Target, a peroxiredoxin family protein: MNIPSVEFIFVRQKDCNDKAFGFDKINSVDLLGKGKHVVFALPGAFTPTCTQFQLPSYEASYNNFKEEGIDEVWCISVNDGFVMNAWQKELGIEKVKLIPDGNAMWTGLMNQLVTKNDKGFGLRSWRYACVIEDGVITKMFEEPGKVDDADEDPYEVSYPENVVNWIRTGETF

Starting design, a 77-residue minibinder: HDLDAVLARVEELLRAMVAAGHSPVEKQQLRVRIAEDLREKFGFSAKEIRELRRAYFKILKRILAEASGLSPSDLSY

This is the structural model for those sequences.
């Protein structure tokens, strides 16, 4: 499957608390269309599993991805760029790059958009990871049971060690 | 291998790290290092490493819930 072509809208902030900011529009094909990339997606910035487990584990595993020839590792969430920038700062993320999919266009076209109304989240991404080579999705690690307003929030397959092992061996855990 | 002994030591270390205010990245760095050592130095199988990761996740969720007065289910998402 080819990656969807969408405009990501980043918030440029020179100073994290600065009153001056801008919006940078970058097409997904320009960002991910060449080279080898890992994208992981999660239900929301600042939420507990995303904050304590998923994003930090990709940061901790970043060098393992580089050793396997991955050019960049990206975190996607249905949040605006202000929220994503603040989350990055809060966690001290230095290597993983955060993508604000605030209008949910990427997430919708990836068929990963779900409702999470029981927590007041609204429209959010299902949890997954994928490997992208020259704009082609070569492997999906989608958490099981994708449905609107799911009772569970699994984190069983989209963790970084599973993705790294598949890149190394062609096998999953 | 004695996975129960490994997990008991891991829980002890995680409790100390949470009490000391270690960052989420630092706690996950511990997990990555332990998994590498067990595979390379102690010959743990891929299945055993997966079991370690699942147990680590449950242990850390429990510790974090205790530290914040929440249930582990409140740490989903």
């Amino acid at each position: 499957m080819n990656i969807p072509s969408v405009e990501f809208i980043f918030v440029r902030q020179k100073d994290c608390n600065d009153k001056a900011f801008g919006f940078d529009k970058i097409n997904s094909v320009d960002l991910l269309g060449k080279g080898k990339h890992v994208v992981f997606a999660l239900p929301g910035a600042f939420t507990p599993t995303c904050t304590q487990f998923q994003l930090p584990s990709y940061e901790a595993s970043y060098n393992n991805f580089k050793e396997e020839g991955i050019d960049e590792v990206w975190c996607i969430s249905v949040n605006d760029g202000f929220v994503m920038n603040a989350w990055q700062k809060e966690l001290g993320i230095e290597k993983v790059k955060l993508i604000p999919d605030g209008n949910a266009m990427w997430t919708g076209l990836m068929n990963q958009l779900v409702t999470k109304n029981d927590k007041g989240f609204g429209l959010r991404s299902w949890r997954y990871a994928c490997v992208i080579e020259d704009g082609v999705i070569t492997k999906m690690f989608e958490e099981p049971g994708k449905v609107d307003d799911a009772d569970e929030d699994p984190y069983e397959v989209s963790y970084p060690e599973n993705v790294v092992n598949w890149i190394r061996t062609g096998e999953t855990f | 291998h004695d996975l129960d002994a490994v997990l008991a030591r891991v829980e002890e270390l995680l409790r100390a790290m949470v009490a000391a205010g270690h960052s989420p990245v630092e706690k996950q760095q511990l997990r990555v290092r332990i998994a590498e050592d067990l595979r390379e130095k102690f010959g743990f199988s891929a299945k055993e490493i997966r079991e370690l990761r699942r147990a680590y996740f449950k242990i850390l969720k429990r510790i974090l819930a205790e530290a914040s007065g929440l249930s582990p289910s409140d740490l989903s998402y």

The binder's helix 2 lies across target Gln52, Phe53, Pro56 and Ala60 and forms a salt bridge to Glu161. Helix 3 shares target Phe53 and extends past Tyr155 and Tyr159 to Phe173, while the binder's C-terminal loop sits against target Pro48, Thr49, Lys119, Phe121 and Asp153. Every structure and binding effect here is a computed prediction, not a measurement. Each mutant carries substitutions in the binder and is compared with the parent sequence, the best design up to that point.

What does A46R+L60H do to helix 3's fit with the target?

Result: The mutant is predicted to bind better and becomes the parent sequence. Binder Ala46 touches only target Phe173, whereas arginine keeps that contact and reaches Glu171 to form a salt bridge. Binder His60 rests against target Phe53, as leucine did. The new charge pair is a plausible contributor, but neither substitution is tested alone.

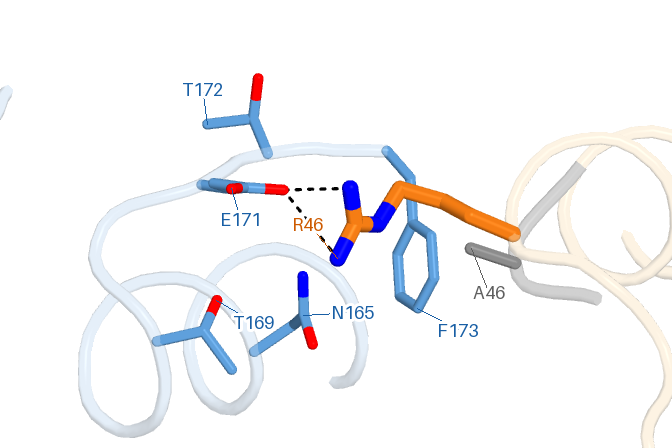
A46R near target Glu171 and Phe173, with the old side chain in gray, the new one in orange and target residues in blue. These views use one predicted model apiece and draw its polar contacts as dashes; only those that persist from model to model count as bonds in the text.

How does E36N+R39L, which removes two charges from helix 2, fare?

Result: It ranks worse and is dropped. Binder Glu36 hydrogen-bonds to target Asn64, which the shorter asparagine only grazes. Binder Leu39 keeps the contact that Arg39 makes with target Phe173 in the parent sequence. The lost hydrogen bond may matter, and a new salt bridge from binder Glu40 to target Arg168 does not rescue the pair.

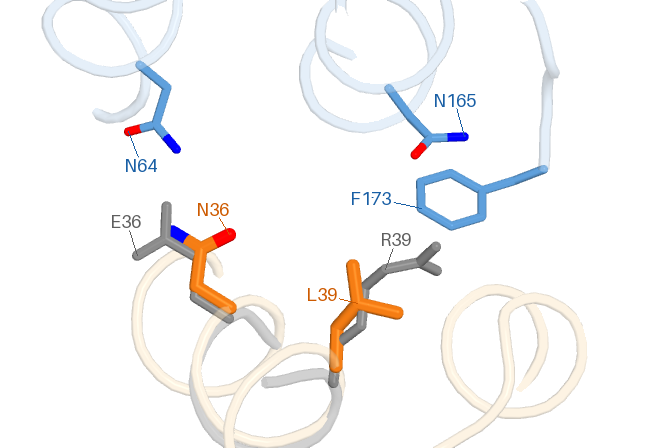
E36N+R39L with target Asn64, Asn165 and Phe173.

What happens with H60F+Y77L, in helix 3 and at the binder's C-terminus?

Result: The pair is predicted to diminish binding, so the parent sequence stays. Either ring at binder position 60 meets target Phe53. Binder Tyr77 lies against target Pro43, Lys116, Lys119, Phe121 and Asp153, with its backbone hydrogen-bonded into the site. Leucine picks up target Pro48 but loses Pro43, Lys116 and Asp153, along with the bonds to Thr47 and Cys50. The smaller side chain probably fills this site less well.

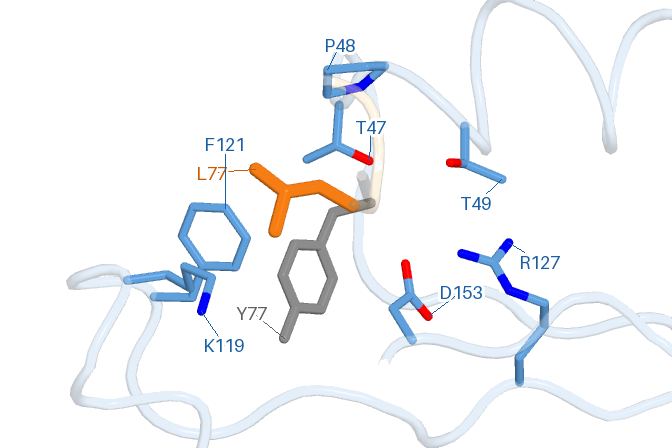
Y77L among target Thr49, Lys119, Phe121 and Asp153.

How does the design respond to two new acidic side chains, P24E+L75E?

Result: Predicted binding is about the same, and the mutant is not kept. In helix 2, binder Glu24 touches target Gln52, Pro56 and Leu91, just as proline does. In the loop, binder Glu75 gives up leucine's contact with target Pro48 and its backbone hydrogen bond to Thr49, which suggests that these are dispensable.

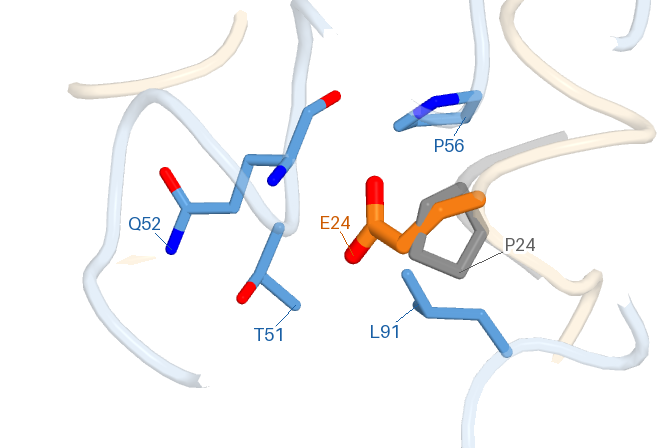
P24E beside target Thr51, Gln52, Pro56 and Leu91.

Does Q29M, in helix 2, make a difference?

Result: It ranks about level with the parent sequence, which is retained. Glutamine and methionine both lie against target Ala60. That small methyl group seems to offer a more hydrophobic partner little extra surface to bury.

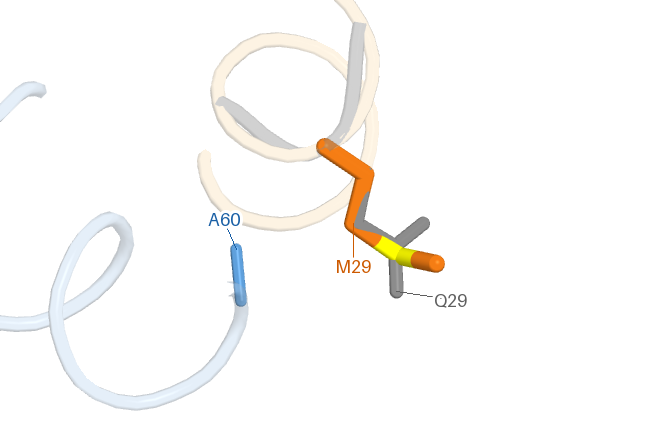
Q29M next to target Ala60.

What comes of introducing aromatic rings through R50Y+L75F?

Result: The mutant is expected to bind about as well and is set aside. Binder Tyr50 keeps arginine's contact with target Phe173 and adds Tyr159. Binder Phe75 stays on target Pro48 and adds Gln52, but the backbone bond to Thr49 goes, as does the bond from binder Glu36 to target Asn64. Gains and losses may cancel.

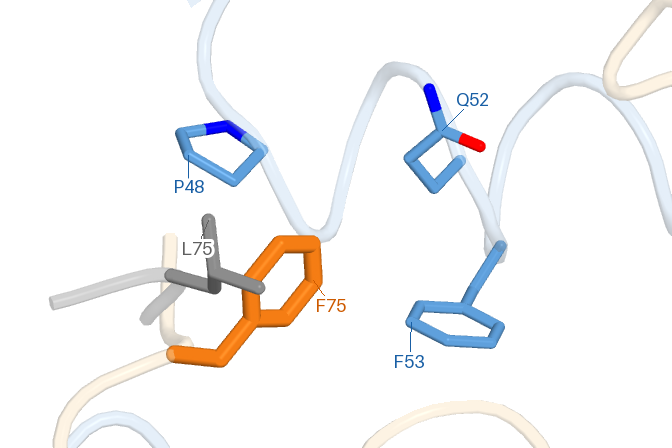
L75F with target Pro48, Gln52 and Phe53.

What is the effect of K27M+L64V, both near target Gln52?

Result: Binding is predicted to be essentially unchanged, and the parent sequence stands. Binder position 27 hardly reaches target Gln52 as either lysine or methionine. Shortening binder Leu64 to valine reduces its contact with that glutamine to a light touch, apparently at little cost.

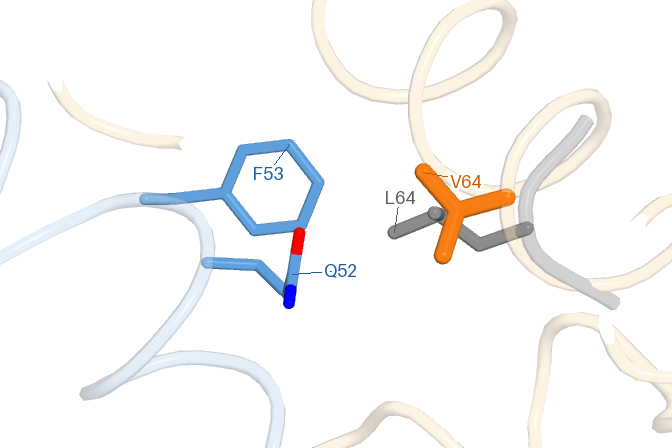
L64V beside target Gln52 and Phe53.

How does V25F+R50L, with a substitution in each contacting helix, compare?

Result: It is predicted to bind far worse and is discarded. In the parent sequence, binder Val25 sits against target Pro56 and Glu59, and binder Arg50 against target Phe173. The mutant cannot be placed reliably on the target, so its contacts offer no explanation. A phenyl ring might be too bulky for valine's space, but the loss of arginine could also be responsible.

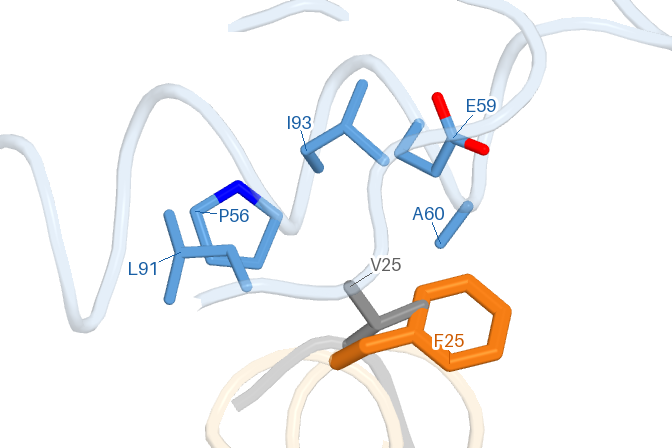
V25F with target Pro56, Glu59, Ala60, Leu91 and Ile93.

What if R46D reverses a charge in helix 3?

Result: The mutant ranks about the same, and binder Arg46 is kept. Aspartate loses the salt bridge to target Glu171 while still touching Phe173. This single substitution suggests that the bridge matters little, and cautions against crediting it with the earlier gain from A46R+L60H.

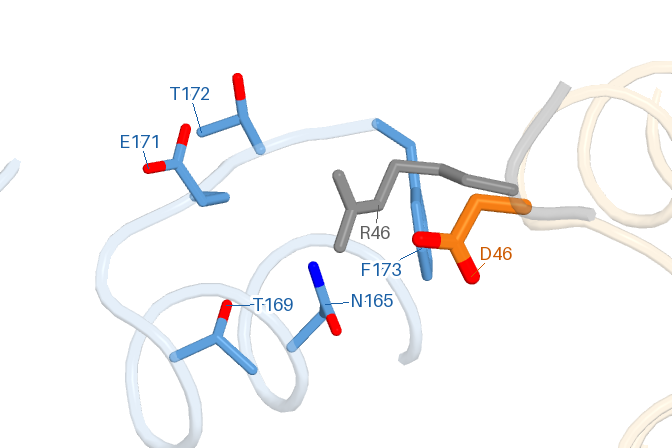
R46D near target Glu171, Thr172 and Phe173.

What does Y77R do at the end of the binder's loop?

Result: This mutant is expected to be a weaker binder and is not carried forward. Arginine touches only target Asp153, giving up tyrosine's contacts with Pro43, Lys116, Lys119 and Phe121 and the backbone hydrogen bonds. Binder Leu75 also comes off target Pro48. As with leucine, the likely lesson is that tyrosine's broad ring helps seat the loop, and a positive charge near an aspartate is no substitute.

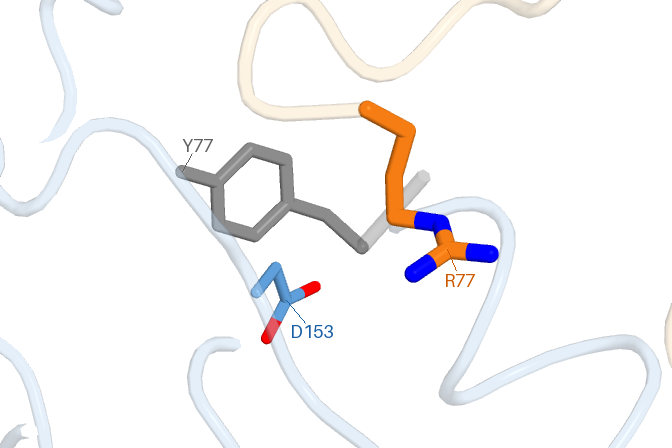
Y77R beside target Asp153, with the old binder overlaid on the new pose.

Where does R39H+F57L rank?

Result: It ranks roughly alongside the parent sequence and is not adopted. Binder His39 has no lasting contact with the target, whereas arginine touches Phe173. Binder Phe57 spans target Thr49, Phe53 and Tyr155, and leucine keeps only Phe53. Hydrophobic contact with that ring may be enough at this position.

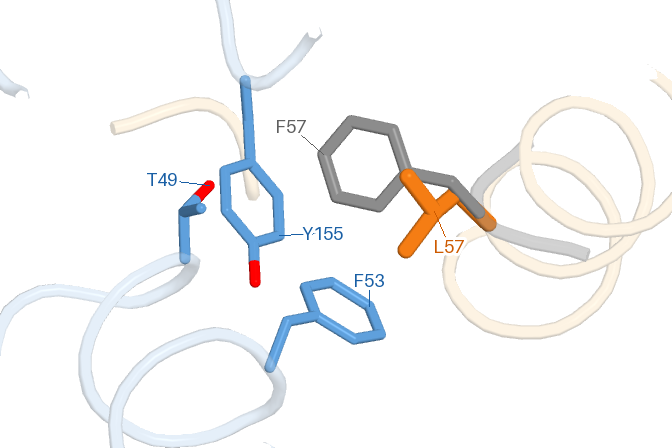
F57L with target Thr49, Phe53 and Tyr155.

What follows from Q28H+R53K, in helices 2 and 3?

Result: The mutant is predicted to bind worse, leaving the parent sequence in place. Binder His28 keeps glutamine's contacts with target Pro56 and Ser57, adding Phe53 and a hydrogen bond to the Gln52 backbone. Binder Lys53, like arginine, bonds to the backbone of target Tyr155 and touches Tyr159. These local contacts do not explain the decline, although elsewhere binder Pro24 leaves target Leu91 and binder Leu75 leaves target Pro48.

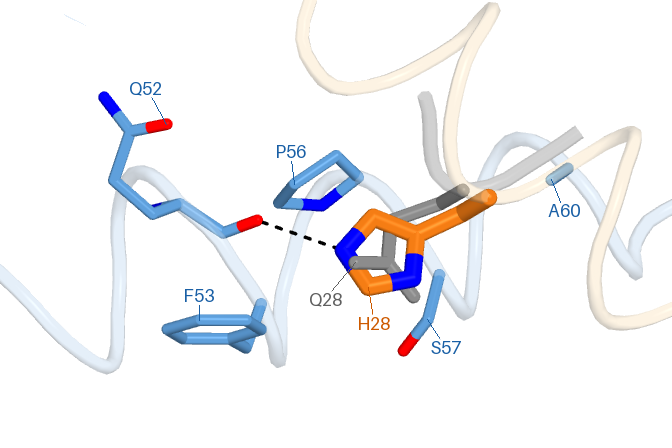
Q28H among target Gln52, Phe53, Pro56 and Ser57.

How do the larger side chains of P24R+E36Y work out in helix 2?

Result: Together they are predicted to diminish binding, and neither is kept. Binder Arg24 adds target Thr51 to proline's contacts. Binder Tyr36 exchanges the hydrogen bond to target Asn64 for one to Ser61 and lies against Asn64, Glu161 and Val164. New salt bridges form nearby, but the binder's loop loses contacts with target Pro48 and Cys50. Both mutants that replace binder Glu36 rank worse, hinting that it is useful, though each carries another substitution.

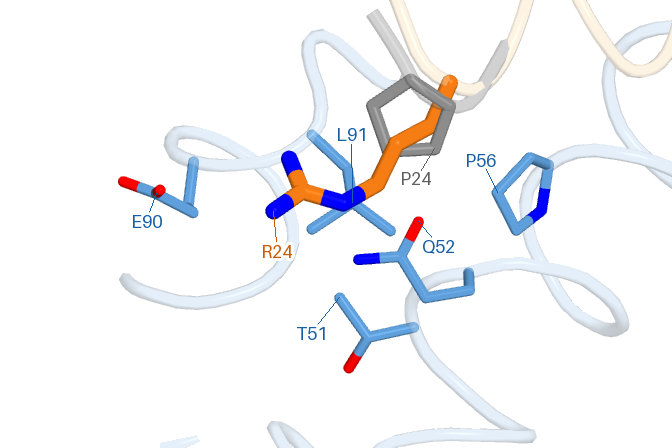
P24R near target Thr51, Gln52, Pro56 and Leu91.

What about R53Y+L64V, both in helix 3?

Result: The mutant is expected to be a stronger binder and becomes the parent sequence. Binder Tyr53 gives up arginine's hydrogen bond to the target Tyr155 backbone, keeps Tyr159, and gains Glu161 and Phe173. Binder Val64 now touches target Phe53 as well as Gln52. Since L64V made little difference alongside K27M, the tyrosine is the likelier contributor, perhaps because its ring suits the target's aromatic patch, but it is not tested alone.

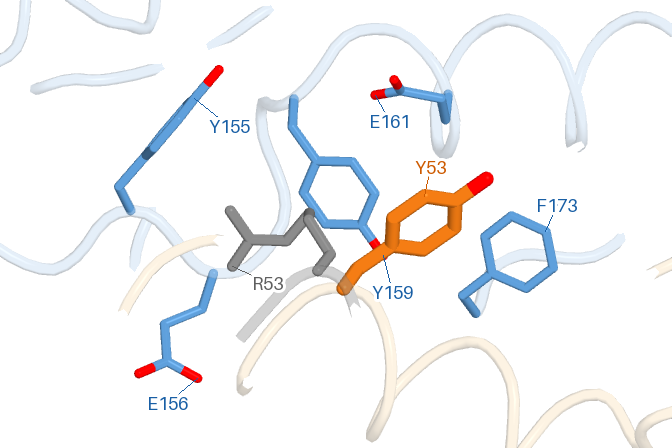
R53Y with target Tyr155, Tyr159, Glu161 and Phe173.

Does it matter when I49M exchanges one hydrophobic side chain for another in helix 3?

Result: The substitution is predicted to boost binding greatly and joins the parent sequence. Isoleucine and methionine both rest on target Phe173, and a backbone hydrogen bond between binder Leu75 and target Thr49 is lost, so the contacts do not account for the gain. Unbranched, flexible methionine may fit the ring more closely, and sulfur often interacts favorably with aromatic groups.

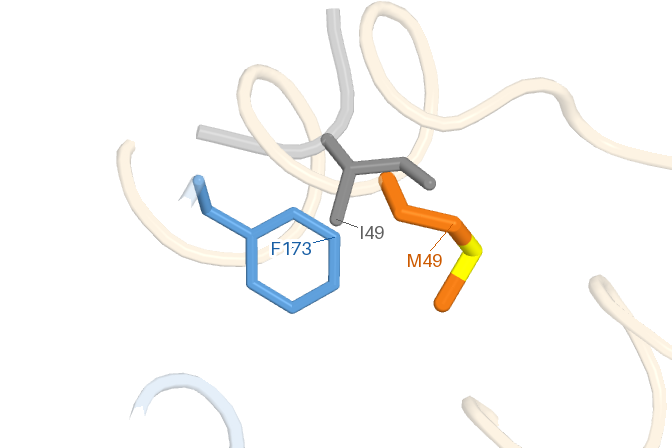
I49M against target Phe173.

What happens when Y53N+F57M changes neighboring turns of helix 3?

Result: The mutant ranks far worse and is rejected. Binder Asn53 keeps target Tyr159 and restores the hydrogen bond to the Tyr155 backbone, but loses Glu161 and Phe173. Binder Met57 retains phenylalanine's contacts with target Phe53 and Tyr155, while binder Val64 slips off target Phe53. Because leucine was tolerated at binder position 57, losing the Tyr53 ring is the more probable cause, though methionine may share the blame.

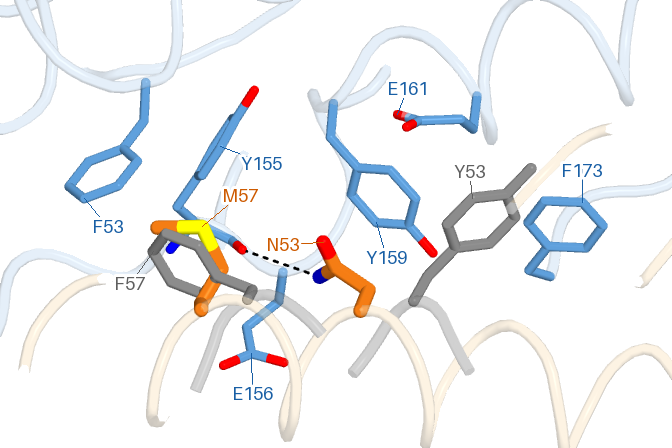
Y53N+F57M among target Phe53, Tyr155, Tyr159, Glu161 and Phe173.

The best design overall carries A46R+I49M+R53Y+L60H+L64V. It is predicted to bind far better than the starting design, and its interface is modelled with confidence.

Its sequence: HDLDAVLARVEELLRAMVAAGHSPVEKQQLRVRIAEDLREKFGFSRKEMRELYRAYFKIHKRIVAEASGLSPSDLSY

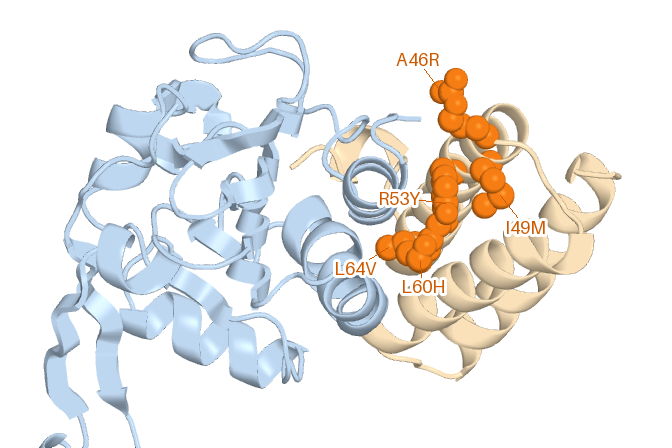
The whole final complex, with the target in pale blue, the binder in pale orange and side chains that differ from the start as orange spheres.

Against this target, the predictions favor close packing on the aromatic patch formed by Tyr159 and Phe173. Methionine at binder position 49 has the clearest support, followed by tyrosine at 53, which appears preferable to arginine, lysine or asparagine bonding to the target backbone. They also favor tyrosine at binder position 77, lying against target Lys119, Phe121 and Asp153 with its backbone bonded to Thr49.

Between these sites, binder Phe57, His60, Lys61 and Val64 cover target Phe53, and a smaller hydrophobic side chain seems acceptable at 57. On helix 2, the favored design keeps compact Val25 and Gln28 against target Pro56, and pairs binder Arg31 with target Glu161. Binder positions 27, 29, 46 and 75 look permissive.

The predictions argue against replacing binder Tyr77 with arginine and, less certainly because the substitutions came in pairs, against leucine there, a short polar residue at 53, a bulky ring at 25 or the removal of Glu36. Extra salt bridges and hydrogen bonds are an unreliable guide here, and the fit of side chains against the target's aromatic residues appears to matter more.